Biochemist: One glutamate on a target helix is ringed by side chains from both chains of this antibody Fv. The target is an AsnC/Lrp ligand binding domain-containing transcription regulator from Halobacteria.

Target sequence: MVHAFVMVKTDAGKAEATVDAAREVAAIVEAHIVAGDYDVIAEVDTEEVYDVLHTASTELQGLDGVAETKTYISLD

Starting Fv: VH: QVQLVQSGAEVKKPGASVKVSCKASGYTFKYVFMHWVRQAPGQGLEWMGRIIPFRGETKYAPRLQDRVTMTRDTSTSTVYMELSSLRSEDTAVYYCARQEYSKGMDYWGQGTTVTVSS VL: DVVMTQSPLSLPVTLGQPASISCKSSQSLPEDVAKSRFHWFQQRPGQSPRRLIYKVSNRASGVPDRFSGSGSGTDFTLKISRVEAEDVGVYYCMQRSDSLYTFGQGTRLEIK

Here is the predicted structure of the unmutated complex.
Amino acid sequence: MVHAFVMVKTDAGKAEATVDAAREVAAIVEAHIVAGDYDVIAEVDTEEVYDVLHTASTELQGLDGVAETKTYISLD
Amino acid sequence: QVQLVQSGAEVKKPGASVKVSCKASGYTFKYVFMHWVRQAPGQGLEWMGRIIPFRGETKYAPRLQDRVTMTRDTSTSTVYMELSSLRSEDTAVYYCARQEYSKGMDYWGQGTTVTVSS
Amino acid sequence: DVVMTQSPLSLPVTLGQPASISCKSSQSLPEDVAKSRFHWFQQRPGQSPRRLIYKVSNRASGVPDRFSGSGSGTDFTLKISRVEAEDVGVYYCMQRSDSLYTFGQGTRLEIK
């Protein structure tokens, strides 16, 4: 099992729509709007590291209004 | 090619249970939502629920919540829908349908006819 | 409980003429949220449903450009610019709210 956190930077006014869409991605356990340099945090669970990277690069960055993502793979 | 192949037609008596299977191929099964949708003769589509195969997490339509159970077997890429305490109004075609992201149900099974008669 | 109300329920159309199907949601869907929640399906006679339009306005693969979708808030519309014989069938809108999915009652399109 691989546990990860994906930070999402959205275009202005797109955080709520991004979280709403993220909650329909099977690998995403939770998603929240956050304050700071990023706008959304997504908690991701997969079997393989590649699946985390696929989730971030294809499923999250492919959403309308997503500018960038950064992925932090949990070591614990 | 994405393919969803459902089990064959069933004839049941009132009060019985039915379990319909849907075998998926051509994609990464465990990370894609699977829905069940039914259609009574001459009627519209009714969403029954969905399962997330990776976690086995389910969400059911409130009308059916006390009678429907969805399960999966990731080793065979198969989802199951079981409906208990069958009534004549449960006579319908039952479809499985996958959903990738927030794009709605993009591939549908061929349907399974369940007939409930005394 | 979100209710999706389609109109008309029966839509006879002459070949080559435009058709328009309305779907009204009992819950308002702001434009950005609707892009993740609202879709259209087509069911041809004797067939399984197929996805027609996803995220309000995006045509699914293999769907001709004579089909278009629009809308926001409570009001969504599917348009066919010129109806062809193969367009006969039932059209359903569908929305998601609170992880629950709801179809409209369907609009039966017929050639007259």

Structural biologist: That is E24, on a largely acidic surface. Numbering runs sequentially along each chain; I call antibody residues heavy or light, and all others are the target's. Every structure and binding effect here is computed, with no experimental test.

Biochemist: What does heavy S102K do in CDR-H3?

Structural biologist: It scores far below the parent sequence, meaning our best design so far. Serine rests against E24, whereas the lysine variant has no reliable modeled placement, so contacts cannot explain the drop.

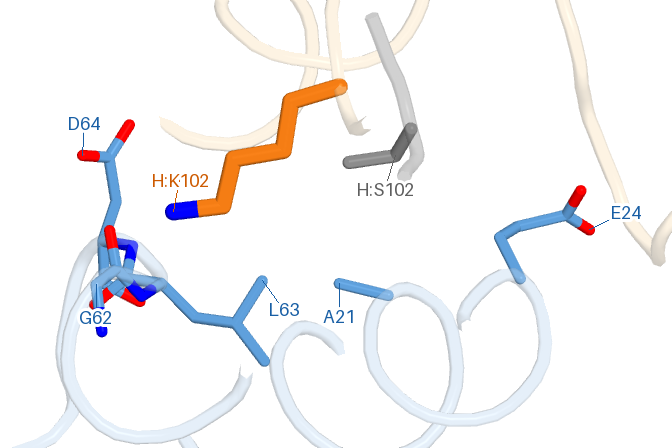
Heavy S102K, with the old side chain gray, the new one orange, and target residues including A21, E24 and L63 blue. Here and below, any dashes link polar atoms that lie close in one sampled model; the text goes by what most predictions agree on, which may be fewer bonds.

Biochemist: And heavy Y101N, next door?

Structural biologist: That comes out far ahead in the prediction and becomes the parent sequence. Tyrosine lies against E59, while asparagine hydrogen-bonds to it. A small neutral side chain may suit this carboxylate's surroundings better than a bulky ring.

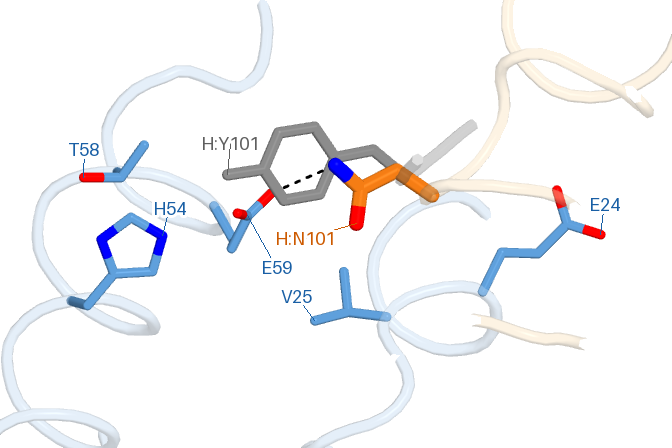
Heavy Y101N with target E24, V25 and E59.

Biochemist: What about heavy R55I + light S36M + light R96Y?

Structural biologist: The variant falls far behind in the prediction. In the parent sequence, heavy R55 hydrogen-bonds to the A26 and I28 backbone, light S36 to D20, and light R96 forms salt bridges with D20 and E24. Losing that polar chemistry plausibly hurts, but the new contacts are uncertain and no swap is isolated.

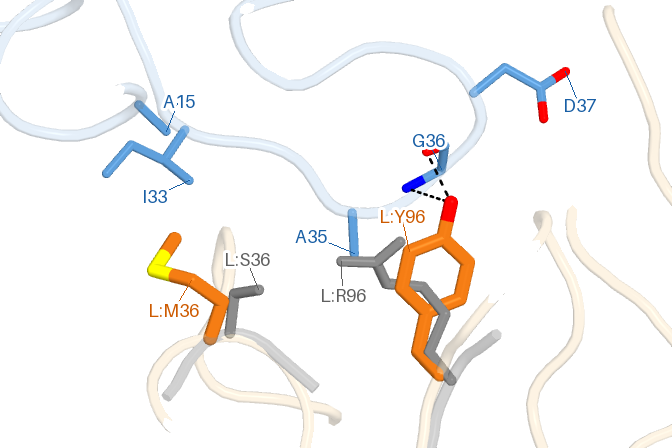
Light R96Y and light S36M near target A15, I33 and D37, with the old binder superimposed on the new pose.

Biochemist: How does heavy S102Y fare?

Structural biologist: It scores about level, so serine stays. Where serine touches E24, tyrosine reaches A21, V25 and L63 and hydrogen-bonds to the E59 backbone. There is room for bulk, though heavy E100 moving near the like-charged E59 may offset the gain.

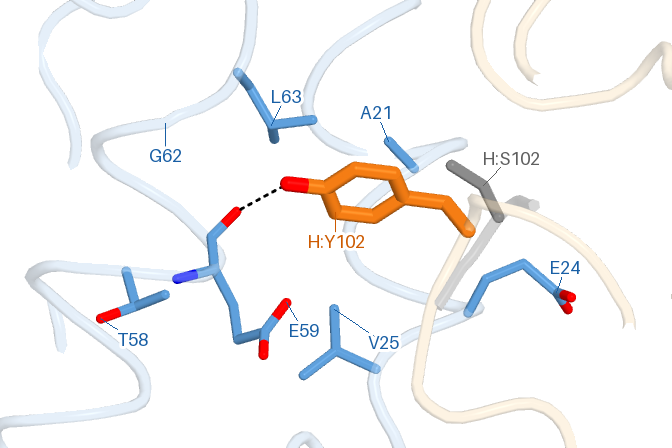
Heavy S102Y with target A21, V25, E59 and L63.

Biochemist: And heavy R55T alone, in CDR-H2?

Structural biologist: It scores far below the parent sequence. Arginine lies against V29 and hydrogen-bonds to the A26 and I28 backbone. Threonine is probably too short to substitute, although its modeled complex is too uncertain to show that.

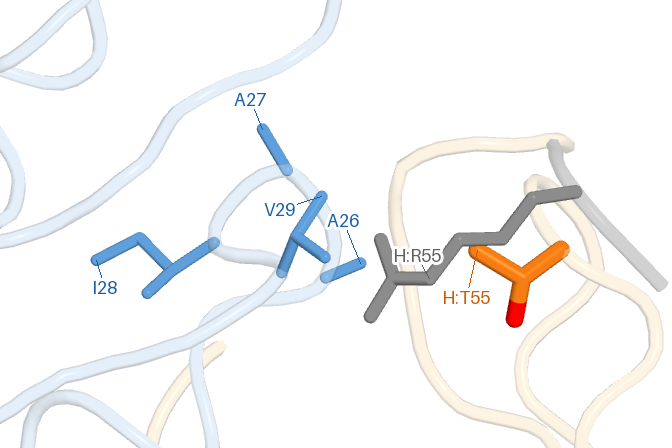
Heavy R55T with target A26, A27, I28 and V29.

Biochemist: What happens with heavy F33L in CDR-H1?

Structural biologist: The prediction puts it far behind. Phenylalanine spans E24 and A26, but leucine reaches only A26, and heavy Y31 loses its hydrogen bond to the E47 backbone. The broad ring may help seat the whole loop.

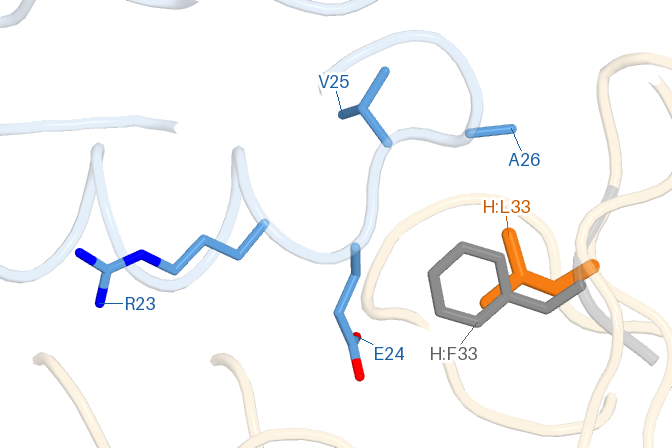
Heavy F33L with target E24, V25 and A26.

Biochemist: How about heavy I52K in CDR-H2?

Structural biologist: It scores below the parent sequence. Lysine keeps isoleucine's A26 contact and adds hydrogen bonds to the R23, V25 and I28 backbone. However, heavy R55 loses its A26 bond, and heavy Y31 and heavy F54 lose contacts with E47. The long side chain seems to gain at its neighbors' expense.

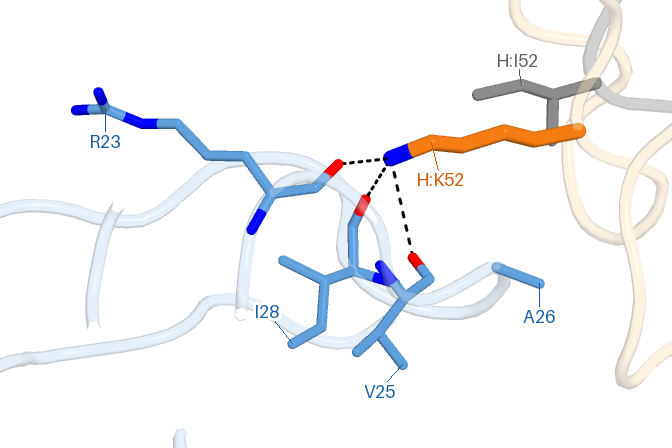
Heavy I52K with target R23, V25, A26 and I28.

Biochemist: And heavy N101E?

Structural biologist: This swap comes out behind in the prediction. Asparagine's hydrogen bond to E59 gives way to two carboxylates side by side, which probably repel.

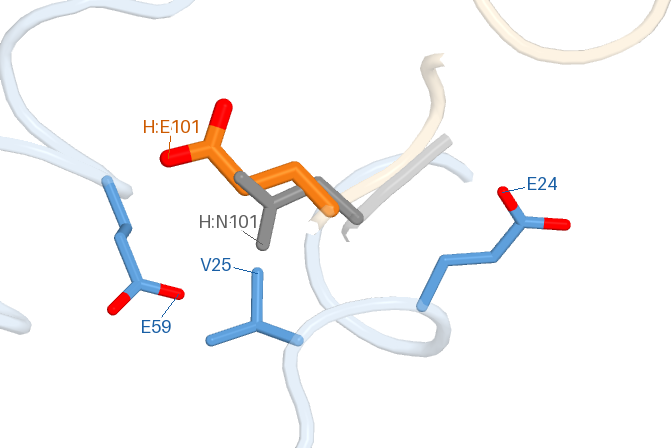
Heavy N101E with target E24, V25 and E59.

Biochemist: What does light Y101L do in CDR-L3?

Structural biologist: It scores below the parent sequence. Tyrosine hydrogen-bonds to E24, while leucine, shorter and lacking a hydroxyl, makes no lasting contact. That missing bond is the likely cost.

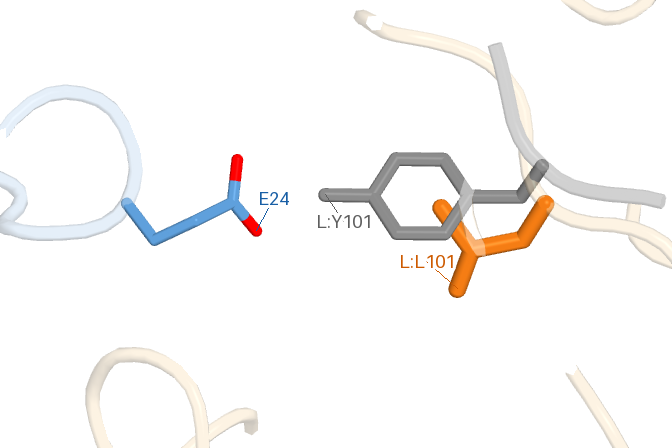
Light Y101L with target E24.

Biochemist: What about heavy I52F + heavy S102Q + light R96H?

Structural biologist: Together they land far behind in the prediction, with no dependable arrangement on the target. The old residues contact A26, E24 and the D20/E24 pair, respectively. A mostly neutral histidine is unlikely to replace arginine's salt bridges, but any of the three could contribute.

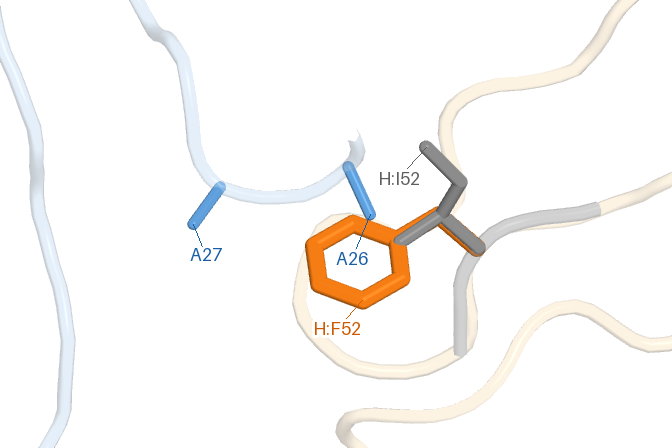
Heavy I52F near target A26 and A27, with the old binder superimposed on the new pose.

Biochemist: And heavy K30I + heavy F33I + heavy N101S?

Structural biologist: That variant scores below the parent sequence. Heavy I30 touches E47 without lysine's salt bridge, heavy I33 keeps E24 but loses A26, and heavy S101 only grazes its former hydrogen-bond partner E59. The earlier leucine result makes the missing ring a suspect, without proving it.

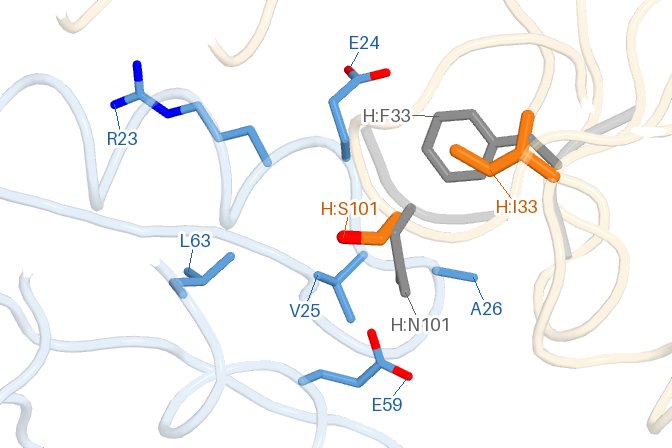
Heavy F33I and heavy N101S with target E24, A26 and E59.

Biochemist: How does heavy I52N fare?

Structural biologist: It comes out ahead in the prediction and joins the parent sequence. Isoleucine simply leans on A26, whereas asparagine hydrogen-bonds to its backbone. Heavy R50 also gains a salt bridge with E24, and heavy Q99 a bond to the E24 backbone. A compact amide apparently satisfies the backbone with less disruption than lysine.

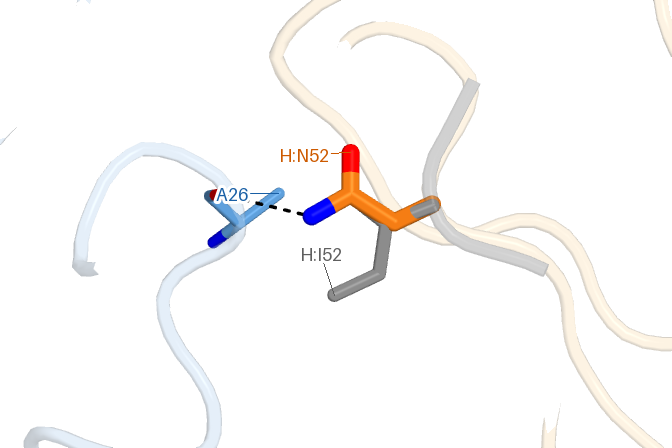
Heavy I52N with target A26.

Biochemist: What of heavy Y31V + heavy R55Y + light D32T?

Structural biologist: The combination scores below the parent sequence. Heavy V31 gives up tyrosine's T46 packing and its hydrogen bonds to D51 and the E47 backbone. Heavy Y55 keeps the V29 contact and adds backbone bonds at A27 and D45, while light T32 bonds to E16 where aspartate only skims the target. The losses may outweigh these gains, but the effects are inseparable.

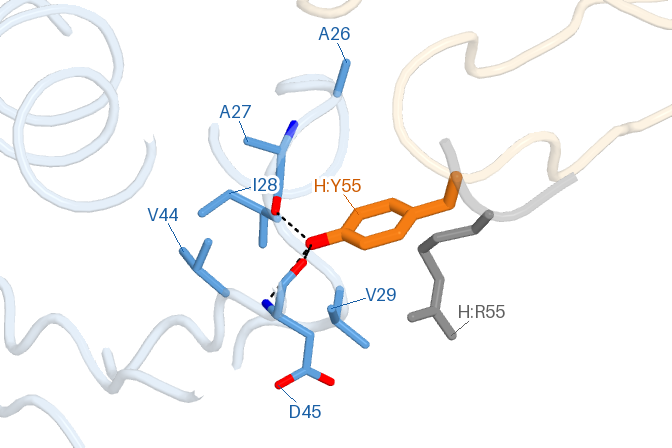
Heavy R55Y with target A27, V29 and D45.

Biochemist: And heavy Q99Y in CDR-H3?

Structural biologist: The prediction places it behind. Glutamine hydrogen-bonds to both the side chain and backbone of E24. Tyrosine presses against E24 but keeps only the side-chain bond, and heavy R50 loses its salt bridge there, perhaps through crowding.

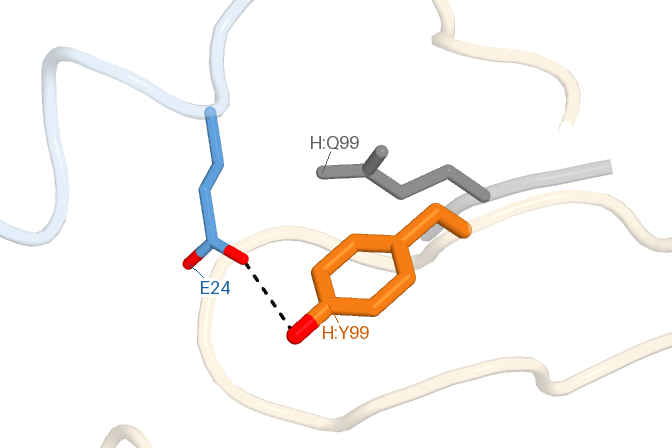
Heavy Q99Y with target E24.

Biochemist: What happens with heavy F54K + heavy N101Y + light R37N?

Structural biologist: It scores far below the parent sequence, and its position on the target is unresolved. The swaps remove a ring lying on M1, D45 and T46, the amide bonded to E59, and an arginine paired with D20. Tyrosine already compares poorly at heavy 101, but its share here is unknown.

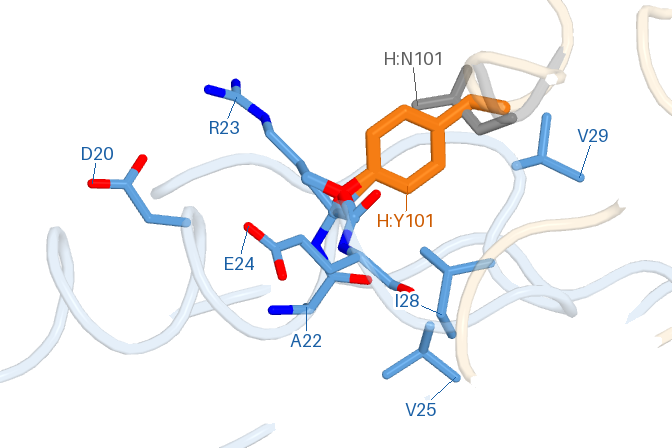
Heavy N101Y near target D20, E24 and V25, with the old binder superimposed on the new pose.

Biochemist: How about heavy K30I + heavy N101G + light S36N?

Structural biologist: This variant scores above the parent sequence, and all three swaps carry forward. Heavy I30 touches E47 without the salt bridge, heavy G101 loses the E59 bond, and light N36, in CDR-L1, trades a hydrogen bond with D20 for one to the A17 backbone. Those contacts do not explain the gain, and no single swap earns the credit.

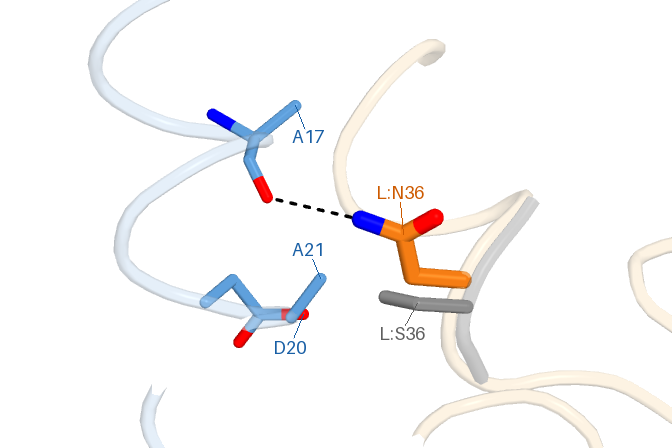
Light S36N with target A17, D20 and A21.

Biochemist: And heavy Y31F + heavy F33Y + light N36S?

Structural biologist: It comes out far behind in the prediction. Heavy F31 still touches D51 but loses T46 and both hydrogen bonds. Heavy Y33 keeps the same packing, and light S36 returns from A17 to D20. The hydroxyl missing from heavy 31 is a plausible cause, though not an isolated one.

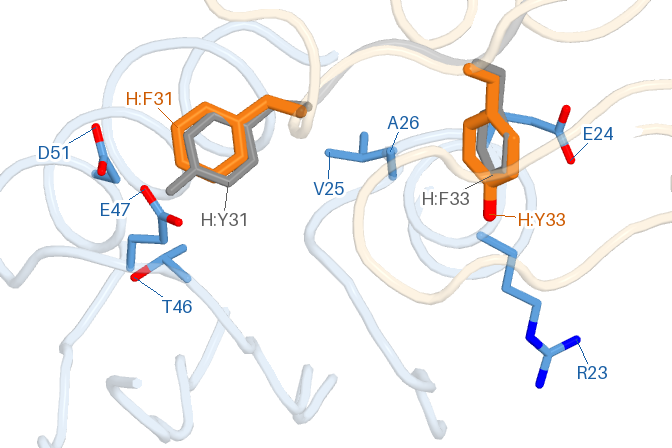
Heavy Y31F and heavy F33Y with target E24, A26, E47 and D51.

Biochemist: What about heavy N52S + heavy F54R + heavy S102Y?

Structural biologist: That scores below the parent sequence. Heavy S52 loses asparagine's hold on A26. Heavy R54 gains salt bridges with D45 and E47 but leaves M1, and heavy Y102 adds L63 to its A21 contact. The new charge pairs apparently cannot offset the losses.

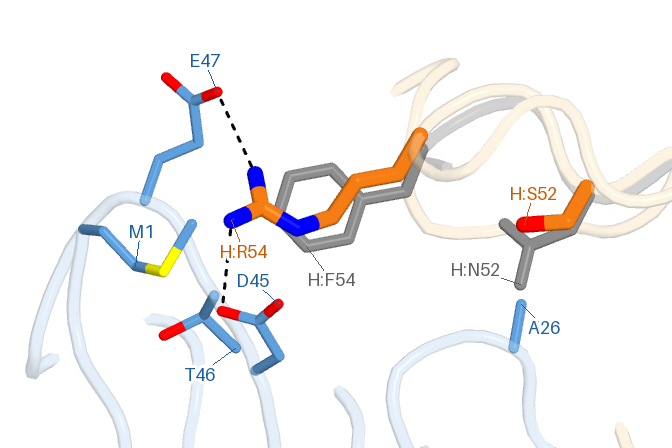
Heavy F54R and heavy N52S with target M1, A26, D45 and E47.

Biochemist: Which design is best overall?

Structural biologist: The one carrying heavy K30I + heavy I52N + heavy Y101G + light S36N. It scores far above the start, with a confidently predicted interface.

Its sequence: VH: QVQLVQSGAEVKKPGASVKVSCKASGYTFIYVFMHWVRQAPGQGLEWMGRINPFRGETKYAPRLQDRVTMTRDTSTSTVYMELSSLRSEDTAVYYCARQEGSKGMDYWGQGTTVTVSS VL: DVVMTQSPLSLPVTLGQPASISCKSSQSLPEDVAKNRFHWFQQRPGQSPRRLIYKVSNRASGVPDRFSGSGSGTDFTLKISRVEAEDVGVYYCMQRSDSLYTFGQGTRLEIK

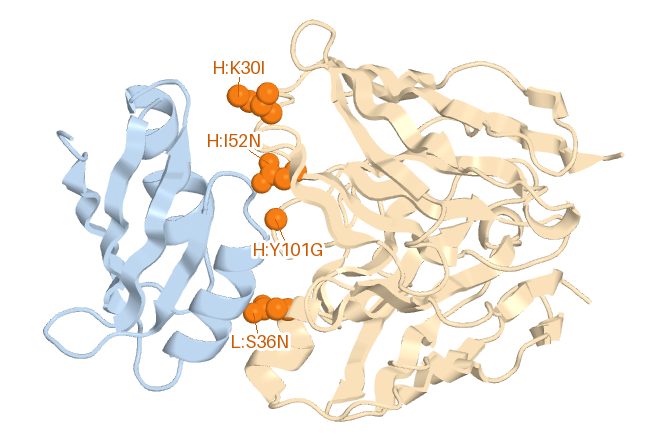
The whole final complex, with the target pale blue, the binder pale orange and side chains differing from the start as orange spheres.

Biochemist: So what does this target want from a binder?

Structural biologist: The predictions favor surrounding E24 with positive charges and hydrogen-bond donors: heavy R50, heavy Q99, light R96 and light Y101, with light R37 and light R96 also pairing with D20. They favor aromatic packing, with heavy F33 across E24 to A26, heavy F54 over M1 and D45 to E47, and heavy Y31 also hydrogen-bonding to D51 and the E47 backbone. The A26 backbone is best met by a compact amide at heavy 52 and arginine at heavy 55, while heavy 101 does best small and uncharged.

They disfavor tyrosine or glutamate at heavy 101, lysine at heavy 52 or 102, tyrosine at heavy 99, threonine at heavy 55, and leucine at heavy 33 or light 101. The preferences at heavy 30, 31 and 54 and light 36, 37 and 96 are less certain because they rest on combined swaps, and the case for heavy R50 rests on its modeled contact alone.